# A nanobody against a bacterial Trm112 family protein

Let's begin with the surface our binder covers. The target is a bacterial Trm112 family protein, and the patch is mostly loops: some bearing acidic side chains, one forming the C-terminal tail, and a short strand alongside.

Here is the target: MPIKDELLKILCCPVSKETVRMMTKKELEQVNSHITDSSCILIEFRSVGGEIIDQKLEEGLITIDEKIIYQVRNNIPHMIPEQGIYVPIDFQFTQLEAT

And here is the starting nanobody: QVQLVESGGGLVQAGGSLRLSCAASGNIHDDYVMGWYRQTPGSQRELVATIVAKGKIFAGNTNYVDSVKGRFTISGDNAKNTVYLQMSSLKPEDTAVYYCNLRDIDYSRYEVYQYWGQGTQVTVSS

The predicted pose of the binder on its target:
Amino acid sequence: MPIKDELLKILCCPVSKETVRMMTKKELEQVNSHITDSSCILIEFRSVGGEIIDQKLEEGLITIDEKIIYQVRNNIPHMIPEQGIYVPIDFQFTQLEAT
Amino acid sequence: QVQLVESGGGLVQAGGSLRLSCAASGNIHDDYVMGWYRQTPGSQRELVATIVAKGKIFAGNTNYVDSVKGRFTISGDNAKNTVYLQMSSLKPEDTAVYYCNLRDIDYSRYEVYQYWGQGTQVTVSS
Repeated sequence: MPIKDELLKILCCPVSKETVRMMTKKELEQVNSHITDSSCILIEFRSVGGEIIDQKLEEGLITIDEKIIYQVRNNIPHMIPEQGIYVPIDFQFTQLEAT
Repeated sequence: QVQLVESGGGLVQAGGSLRLSCAASGNIHDDYVMGWYRQTPGSQRELVATIVAKGKIFAGNTNYVDSVKGRFTISGDNAKNTVYLQMSSLKPEDTAVYYCNLRDIDYSRYEVYQYWGQGTQVTVSS
């Protein structure tokens, strides 16, 4: 089932309380390219619970301040605090440049 | 379209203070993030600080890079649609071009649109 927009408006990050949104396709590709790049030691995605993320994300929710990601698998958001994924401070998403 | 107009840069002695301003205008959605980045020659732009607007109100989370925590404060003025970066206890390593940034959130298309200001130079002399 796709996540309803009305549910997204009331969801918040269980760690920071910030509003979440769906990750863009571009954001998801950027994260996954770093996860699958065996030479990418400088950028490490780690869960709040301490696990290194080494499998591609299917979809994700991200805090609107771009600090924490939650996985969405089979259209189910996994909003458990320890399963949040920190966006590294030196990782910057490329967004669509608007005119 | 969105326009960002920065002001407040300049030359200041170490230990001094500056306040940067960034006024946003144009057609912006209800939820967006404004912030300040800085760049020295030969480096990528570095995040300095962000503030979240929800329902066009600057009441969301703030975030700072560690090197400026306790010295810099980001804030917003809803009436002027303007964010400020108050910089105190300035150090020579804070010397950079400071860029205002806005990330406009389009929930309906699952997109984020990014806008940059032209940049304002901050120079901290020892």

Residues are numbered sequentially along each chain, without an antibody numbering scheme. The binder's CDR2 and nearby framework meet the target around E18, I64 and K67, while CDR3 reaches E66, the strand at R21 and M22, and the tail from Q95 to A98.

Every structure here, and every gain, loss or tie, is a computed estimate, with nothing measured. Each round makes replacements in the working design, our best so far, and is judged against it.

## CDR3 and CDR2 against the target's loops

Round one pairs R103V with Y115G, both in CDR3, and leaves the binder's predicted hold far looser. The arginine had a salt bridge to the target's E66, and the tyrosine rested against A98. The variant has no reliable placement on the target. Valine carries no charge and glycine has no side chain, so either could be responsible.

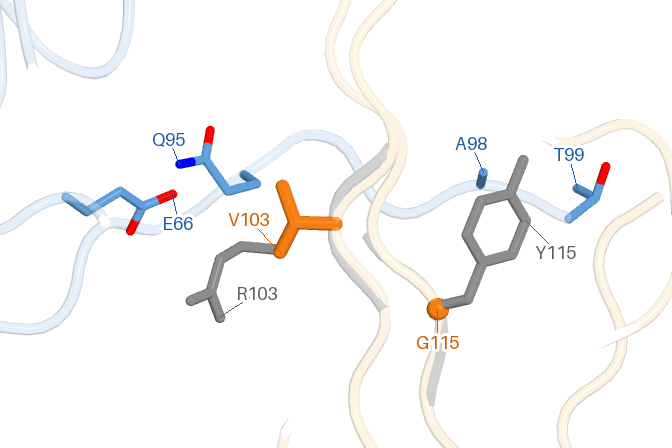
R103V and Y115G overlaid on the earlier pose near E66 and A98, with old side chains gray, new ones orange and target residues blue. The close-ups each come from a single predicted structure, whose polar contacts are dashed; the description keeps to bonds found in a majority of the models.

Round two makes V52I in CDR2 and Q114R in CDR3, and computed binding strength shrinks sharply. V52 sat against the target's E18, I64 and D65. Q114 lay along Q95, hydrogen-bonding to E97 and, backbone to backbone, to L96 and A98. Both new side chains are larger and might crowd their sites, but without a dependable pose we cannot tell.

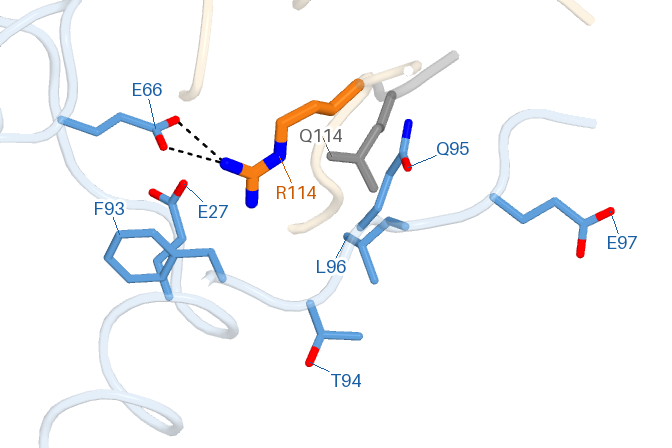
Q114R with the target's E66 and the tail from F93 to E97.

In round three, with R103H and Y115W, predicted binding seems far weaker than for the working design, and the binder's position is uncertain. Histidine is shorter than arginine and usually neutral, a poor partner for the target's E66. Tryptophan also brings a bigger ring to A98, so the causes remain entangled.

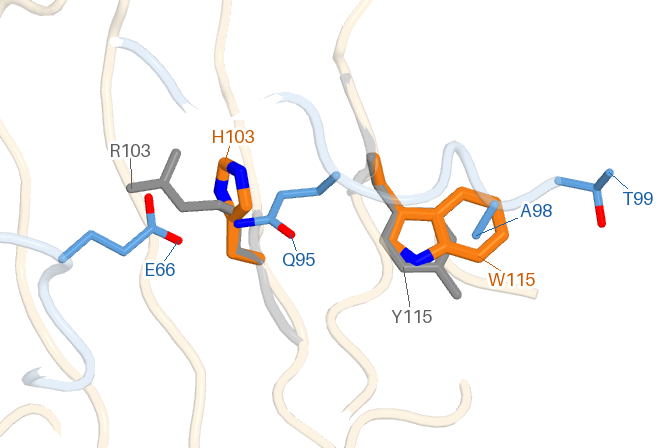
R103H and Y115W overlaid on the earlier pose near E66, Q95 and A98.

Round four, Y110V in CDR3 with Y115Q, leaves the modelled hold much looser. These tyrosines leaned on the target's M22 and A98, respectively. Valine may be too short for the first contact and glutamine too polar for the second, though no trustworthy complex emerges to check either idea.

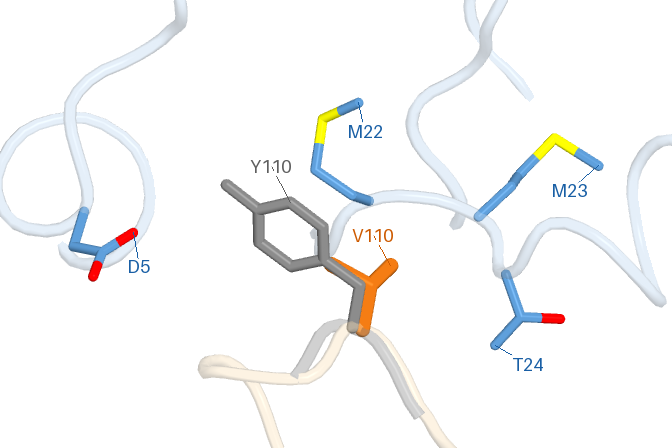
Y110V overlaid on the earlier pose near M22, M23 and T24.

Round five makes R103N alone, and expected binding strength falls steeply, again with no settled pose. This time we can assign the loss to a single position. Asparagine is polar but short and uncharged, which suggests that the target's E66 needs arginine's reach, its charge, or both.

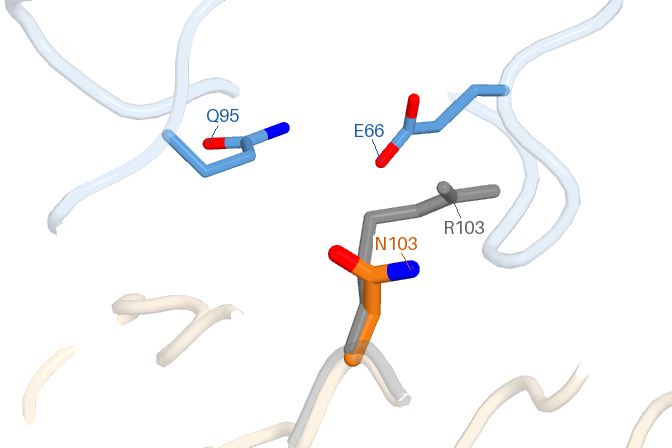
R103N overlaid on the earlier pose beside E66 and Q95.

## Along the target's tail

With Q114V and Y115F in round six, binding seems weaker in the prediction than for the working design. Valine still touches the target's Q95, but the hydrogen bonds to L96, E97 and A98 disappear, and phenylalanine finds no lasting contact where tyrosine met A98. Since backbone bonds go too, the pair may shift this stretch of CDR3 against the tail.

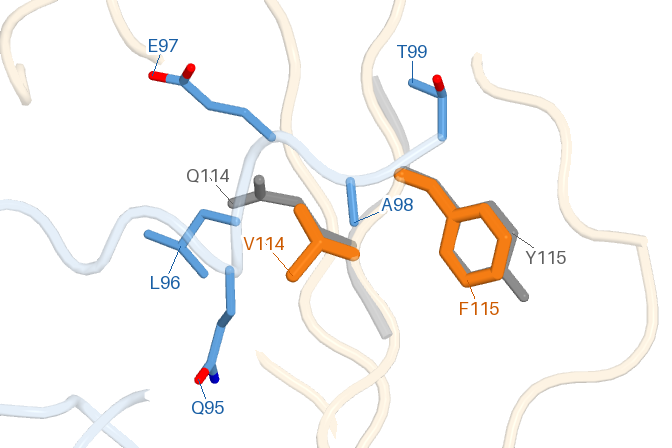
Q114V and Y115F beside the target's tail from Q95 to T99.

Round seven tries Q114Y alone, and the computed hold loosens. Tyrosine keeps the contact with the target's Q95 and gains a hydrogen bond to E66, but gives up glutamine's bonds to the tail. Elsewhere, the binder's V52, K54 and E111 lose touch with D65, I64 and L96, respectively. The new bond apparently cannot pay for that wider disturbance.

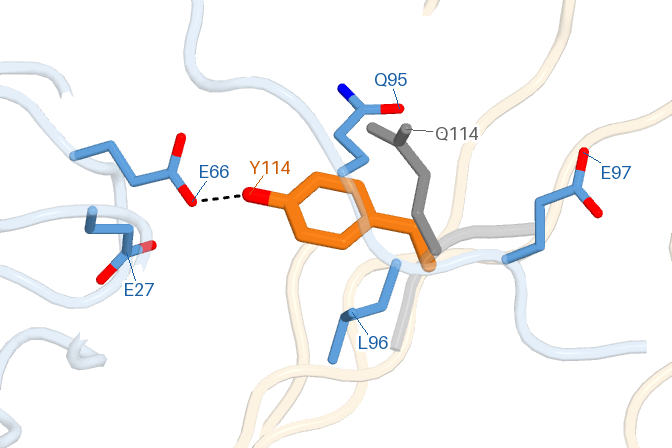
Q114Y with E66, Q95, L96 and E97.

For round eight's E111N, also in CDR3, predicted binding strength shrinks greatly, and the binder has no convincing placement. The glutamate lay against the target's L96, with no salt bridge. Asparagine's shorter chain may cover that leucine less well, but this contact hardly explains so large a loss.

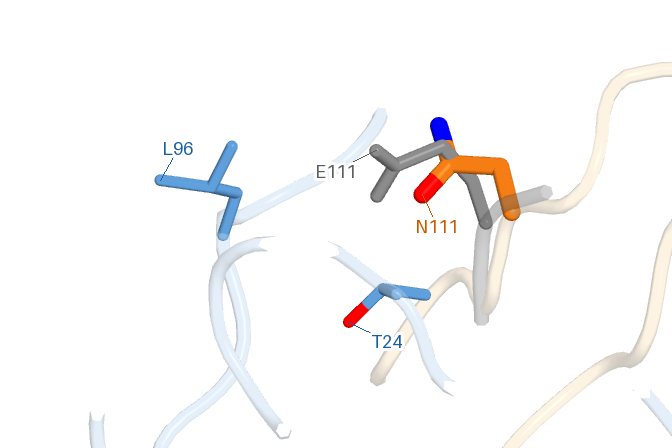
E111N near the target's T24 and L96.

Round nine combines R103G and Y113L, and modelled binding seems far below that of the working design. Glycine cannot bridge to the target's E66, and leucine replaces a CDR3 ring that rested on L96. No reliable pose results. Losing the arginine could be enough, so we learn little about leucine here.

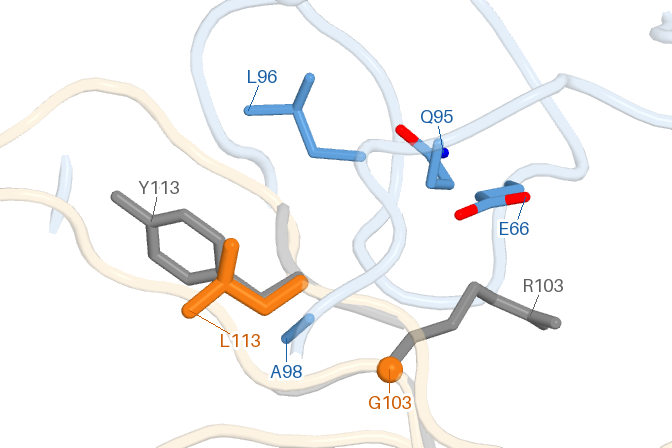
R103G and Y113L overlaid on the earlier pose near E66, Q95 and L96.

In round ten, E111K with V112A leaves the predicted hold far looser and the complex unresolved. Lysine reverses the charge beside the target's L96, while alanine trims a CDR3 valine that touched R21, T24 and Q95. Either the new charge or the smaller nonpolar surface could matter.

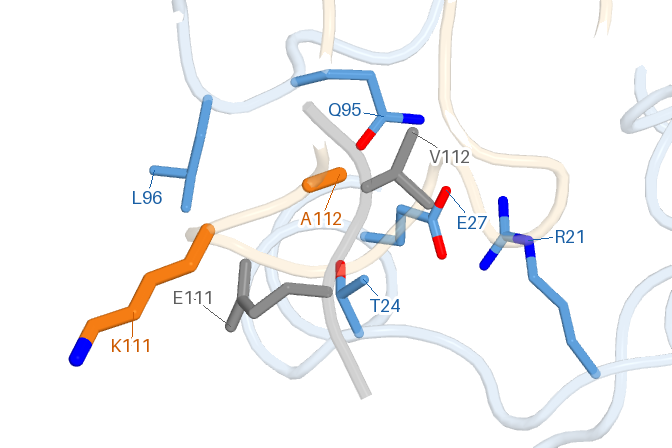
E111K and V112A overlaid on the earlier pose near R21, T24, Q95 and L96.

## CDR3 around M22, E66 and A98

Round eleven makes Y110R, and computed binding strength grows, so this becomes the working design. Arginine lies against the target's M22, just as tyrosine did, so the contacts alone don't explain the gain. Its long carbon chain can cover a methionine, and its charge may suit the target's nearby D5 and E59, although no salt bridge appears.

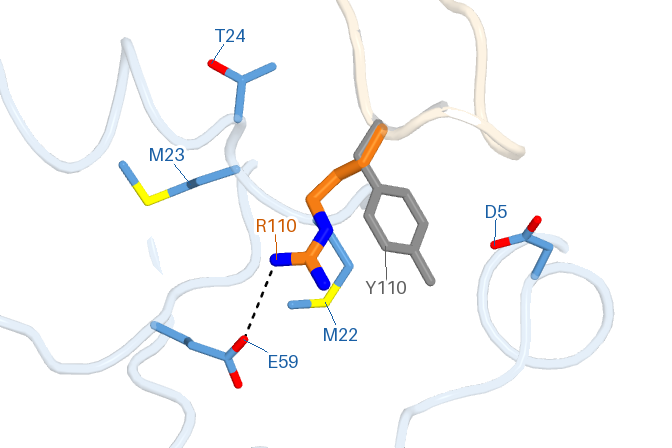
Y110R with the target's D5, M22, T24 and E59.

With R103Q in round twelve, expected binding seems far weaker than for this new working design, and no pose is dependable. Glutamine reaches farther than asparagine and can donate hydrogen bonds, yet it is neutral too. That strengthens the inference that the salt bridge to the target's E66 matters.

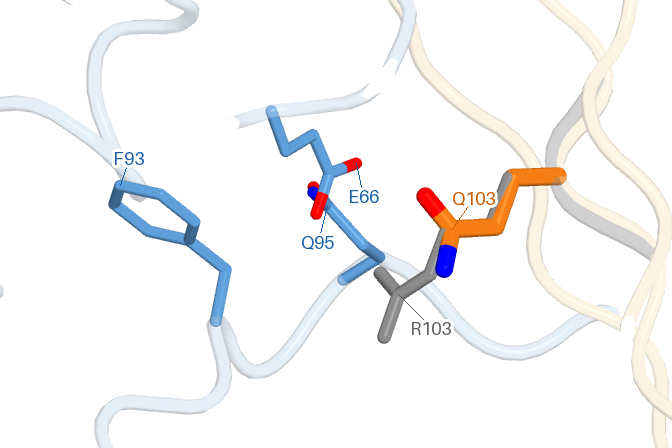
R103Q overlaid on the earlier pose near E66, F93 and Q95.

Round thirteen, R103A with Q114G, leaves the modelled hold much looser, with the binder's placement in doubt. Alanine removes the charge facing the target's E66. Glycine removes the side chain along Q95 and may make the backbone beside the tail more flexible. We cannot separate their shares.

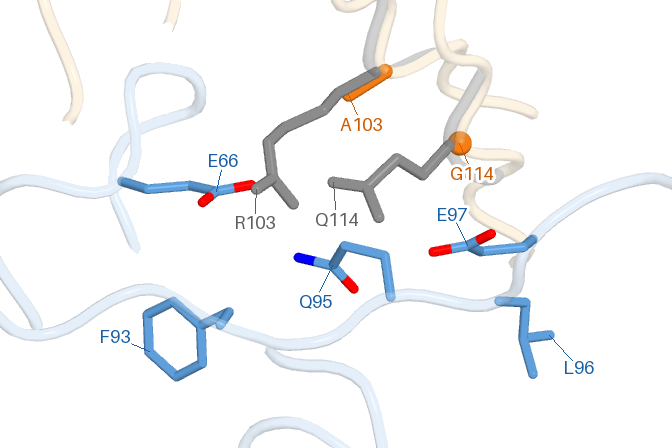
R103A and Q114G overlaid on the earlier pose near E66, Q95 and E97.

Round fourteen pairs S108E and Y115L in CDR3, and predicted binding strength grows, so both join R110 in the working design. Serine only grazed the target's D5, and glutamate has no persistent partner. Leucine merely brushes A98, which the binder's Y113 now contacts. Meanwhile, the binder's V112 leaves R21, and its Q114 and W116 lose hydrogen bonds to E97. A smaller residue at 115 may let the tail settle differently, but the contacts give no clear explanation, and neither replacement can claim the credit alone.

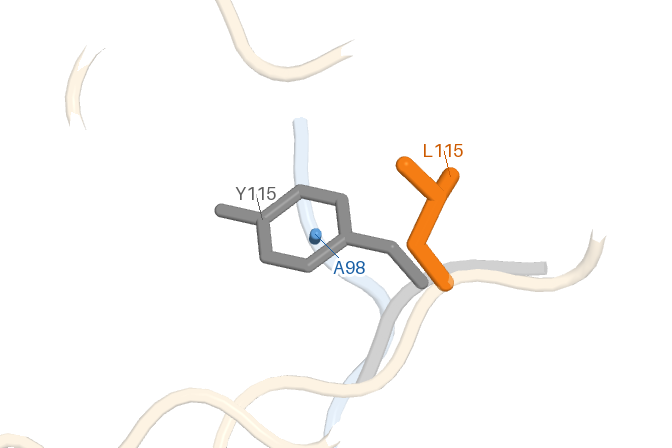
Y115L beside the target's A98.

## CDR3 between R21 and I64

For I105V in round fifteen, computed binding seems about level with the working design, which we keep. Isoleucine touched the target's R21 and I64, whereas the smaller valine touches only R21. The binder's Y107 picks up K9 and its V112 regains R21, perhaps making up the difference.

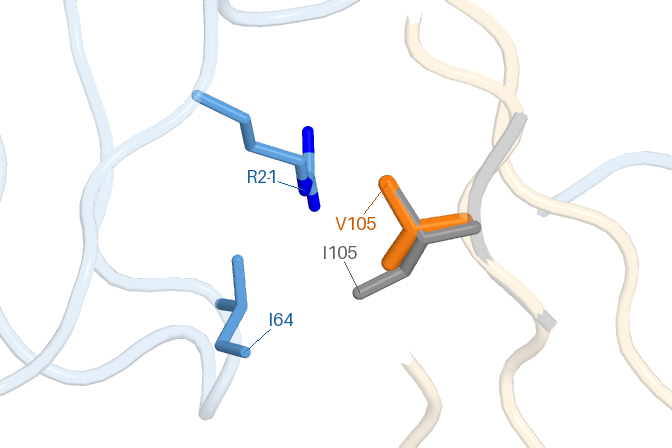
I105V with the target's R21 and I64.

Round sixteen, I105Q, leaves the predicted hold looser. Glutamine touches the target's I64 and hydrogen-bonds to R21, where isoleucine lay against both. The binder's L47 gains a contact with I89 and its V112 with R21, but its K54 loses I64 and its N63 loses a hydrogen bond to D65. A polar amide may fit this site less comfortably than a branched hydrocarbon.

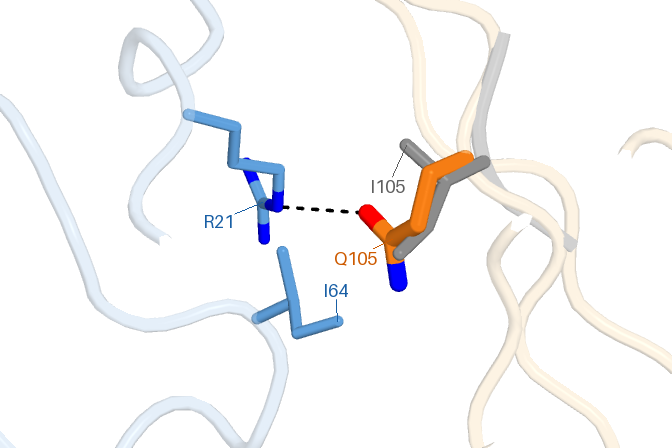
I105Q with the target's R21 and I64.

## What this surface wants

The best design overall carries S108E, Y110R and Y115L. It is predicted to bind far more strongly than the starting nanobody, with a confidently modelled interface.

Here is its sequence: QVQLVESGGGLVQAGGSLRLSCAASGNIHDDYVMGWYRQTPGSQRELVATIVAKGKIFAGNTNYVDSVKGRFTISGDNAKNTVYLQMSSLKPEDTAVYYCNLRDIDYERREVYQLWGQGTQVTVSS

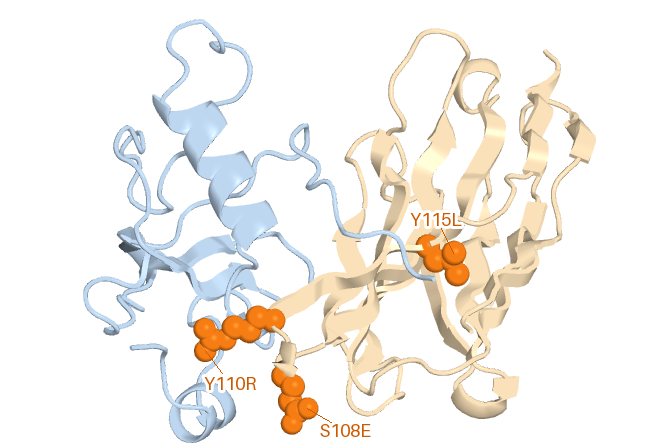
The final complex, with the target pale blue, the binder pale orange and the side chains changed from the start as orange spheres.

So what do the predictions favor? Most clearly, they favor a long, positive side chain at binder position 103, with arginine facing the target's E66. Along the tail, they favor glutamine at 114, its backbone paired with L96 and A98, and glutamate at 111 against L96. The binder's V112 and Y113 add nonpolar contact there, though neither is tested alone.

At 110, arginine is preferred to tyrosine against the target's M22. At 105, a branched nonpolar residue suits R21, with isoleucine and valine about equal. Glutamate at 108 and leucine at 115 are supported only as a pair. Outside CDR3, the modelled interface also rests on the binder's V52 against I64, its K54 salt bridge to E18, and framework contacts with E18, D65, K67 and Q92, whose individual worth remains untested.

The predictions argue against neutralizing 103, shortening 111 to asparagine, or putting tyrosine at 114 or glutamine at 105. Those last two each make a new hydrogen bond and still lower predicted binding, so judge a new contact together with what the rest of the interface gives up.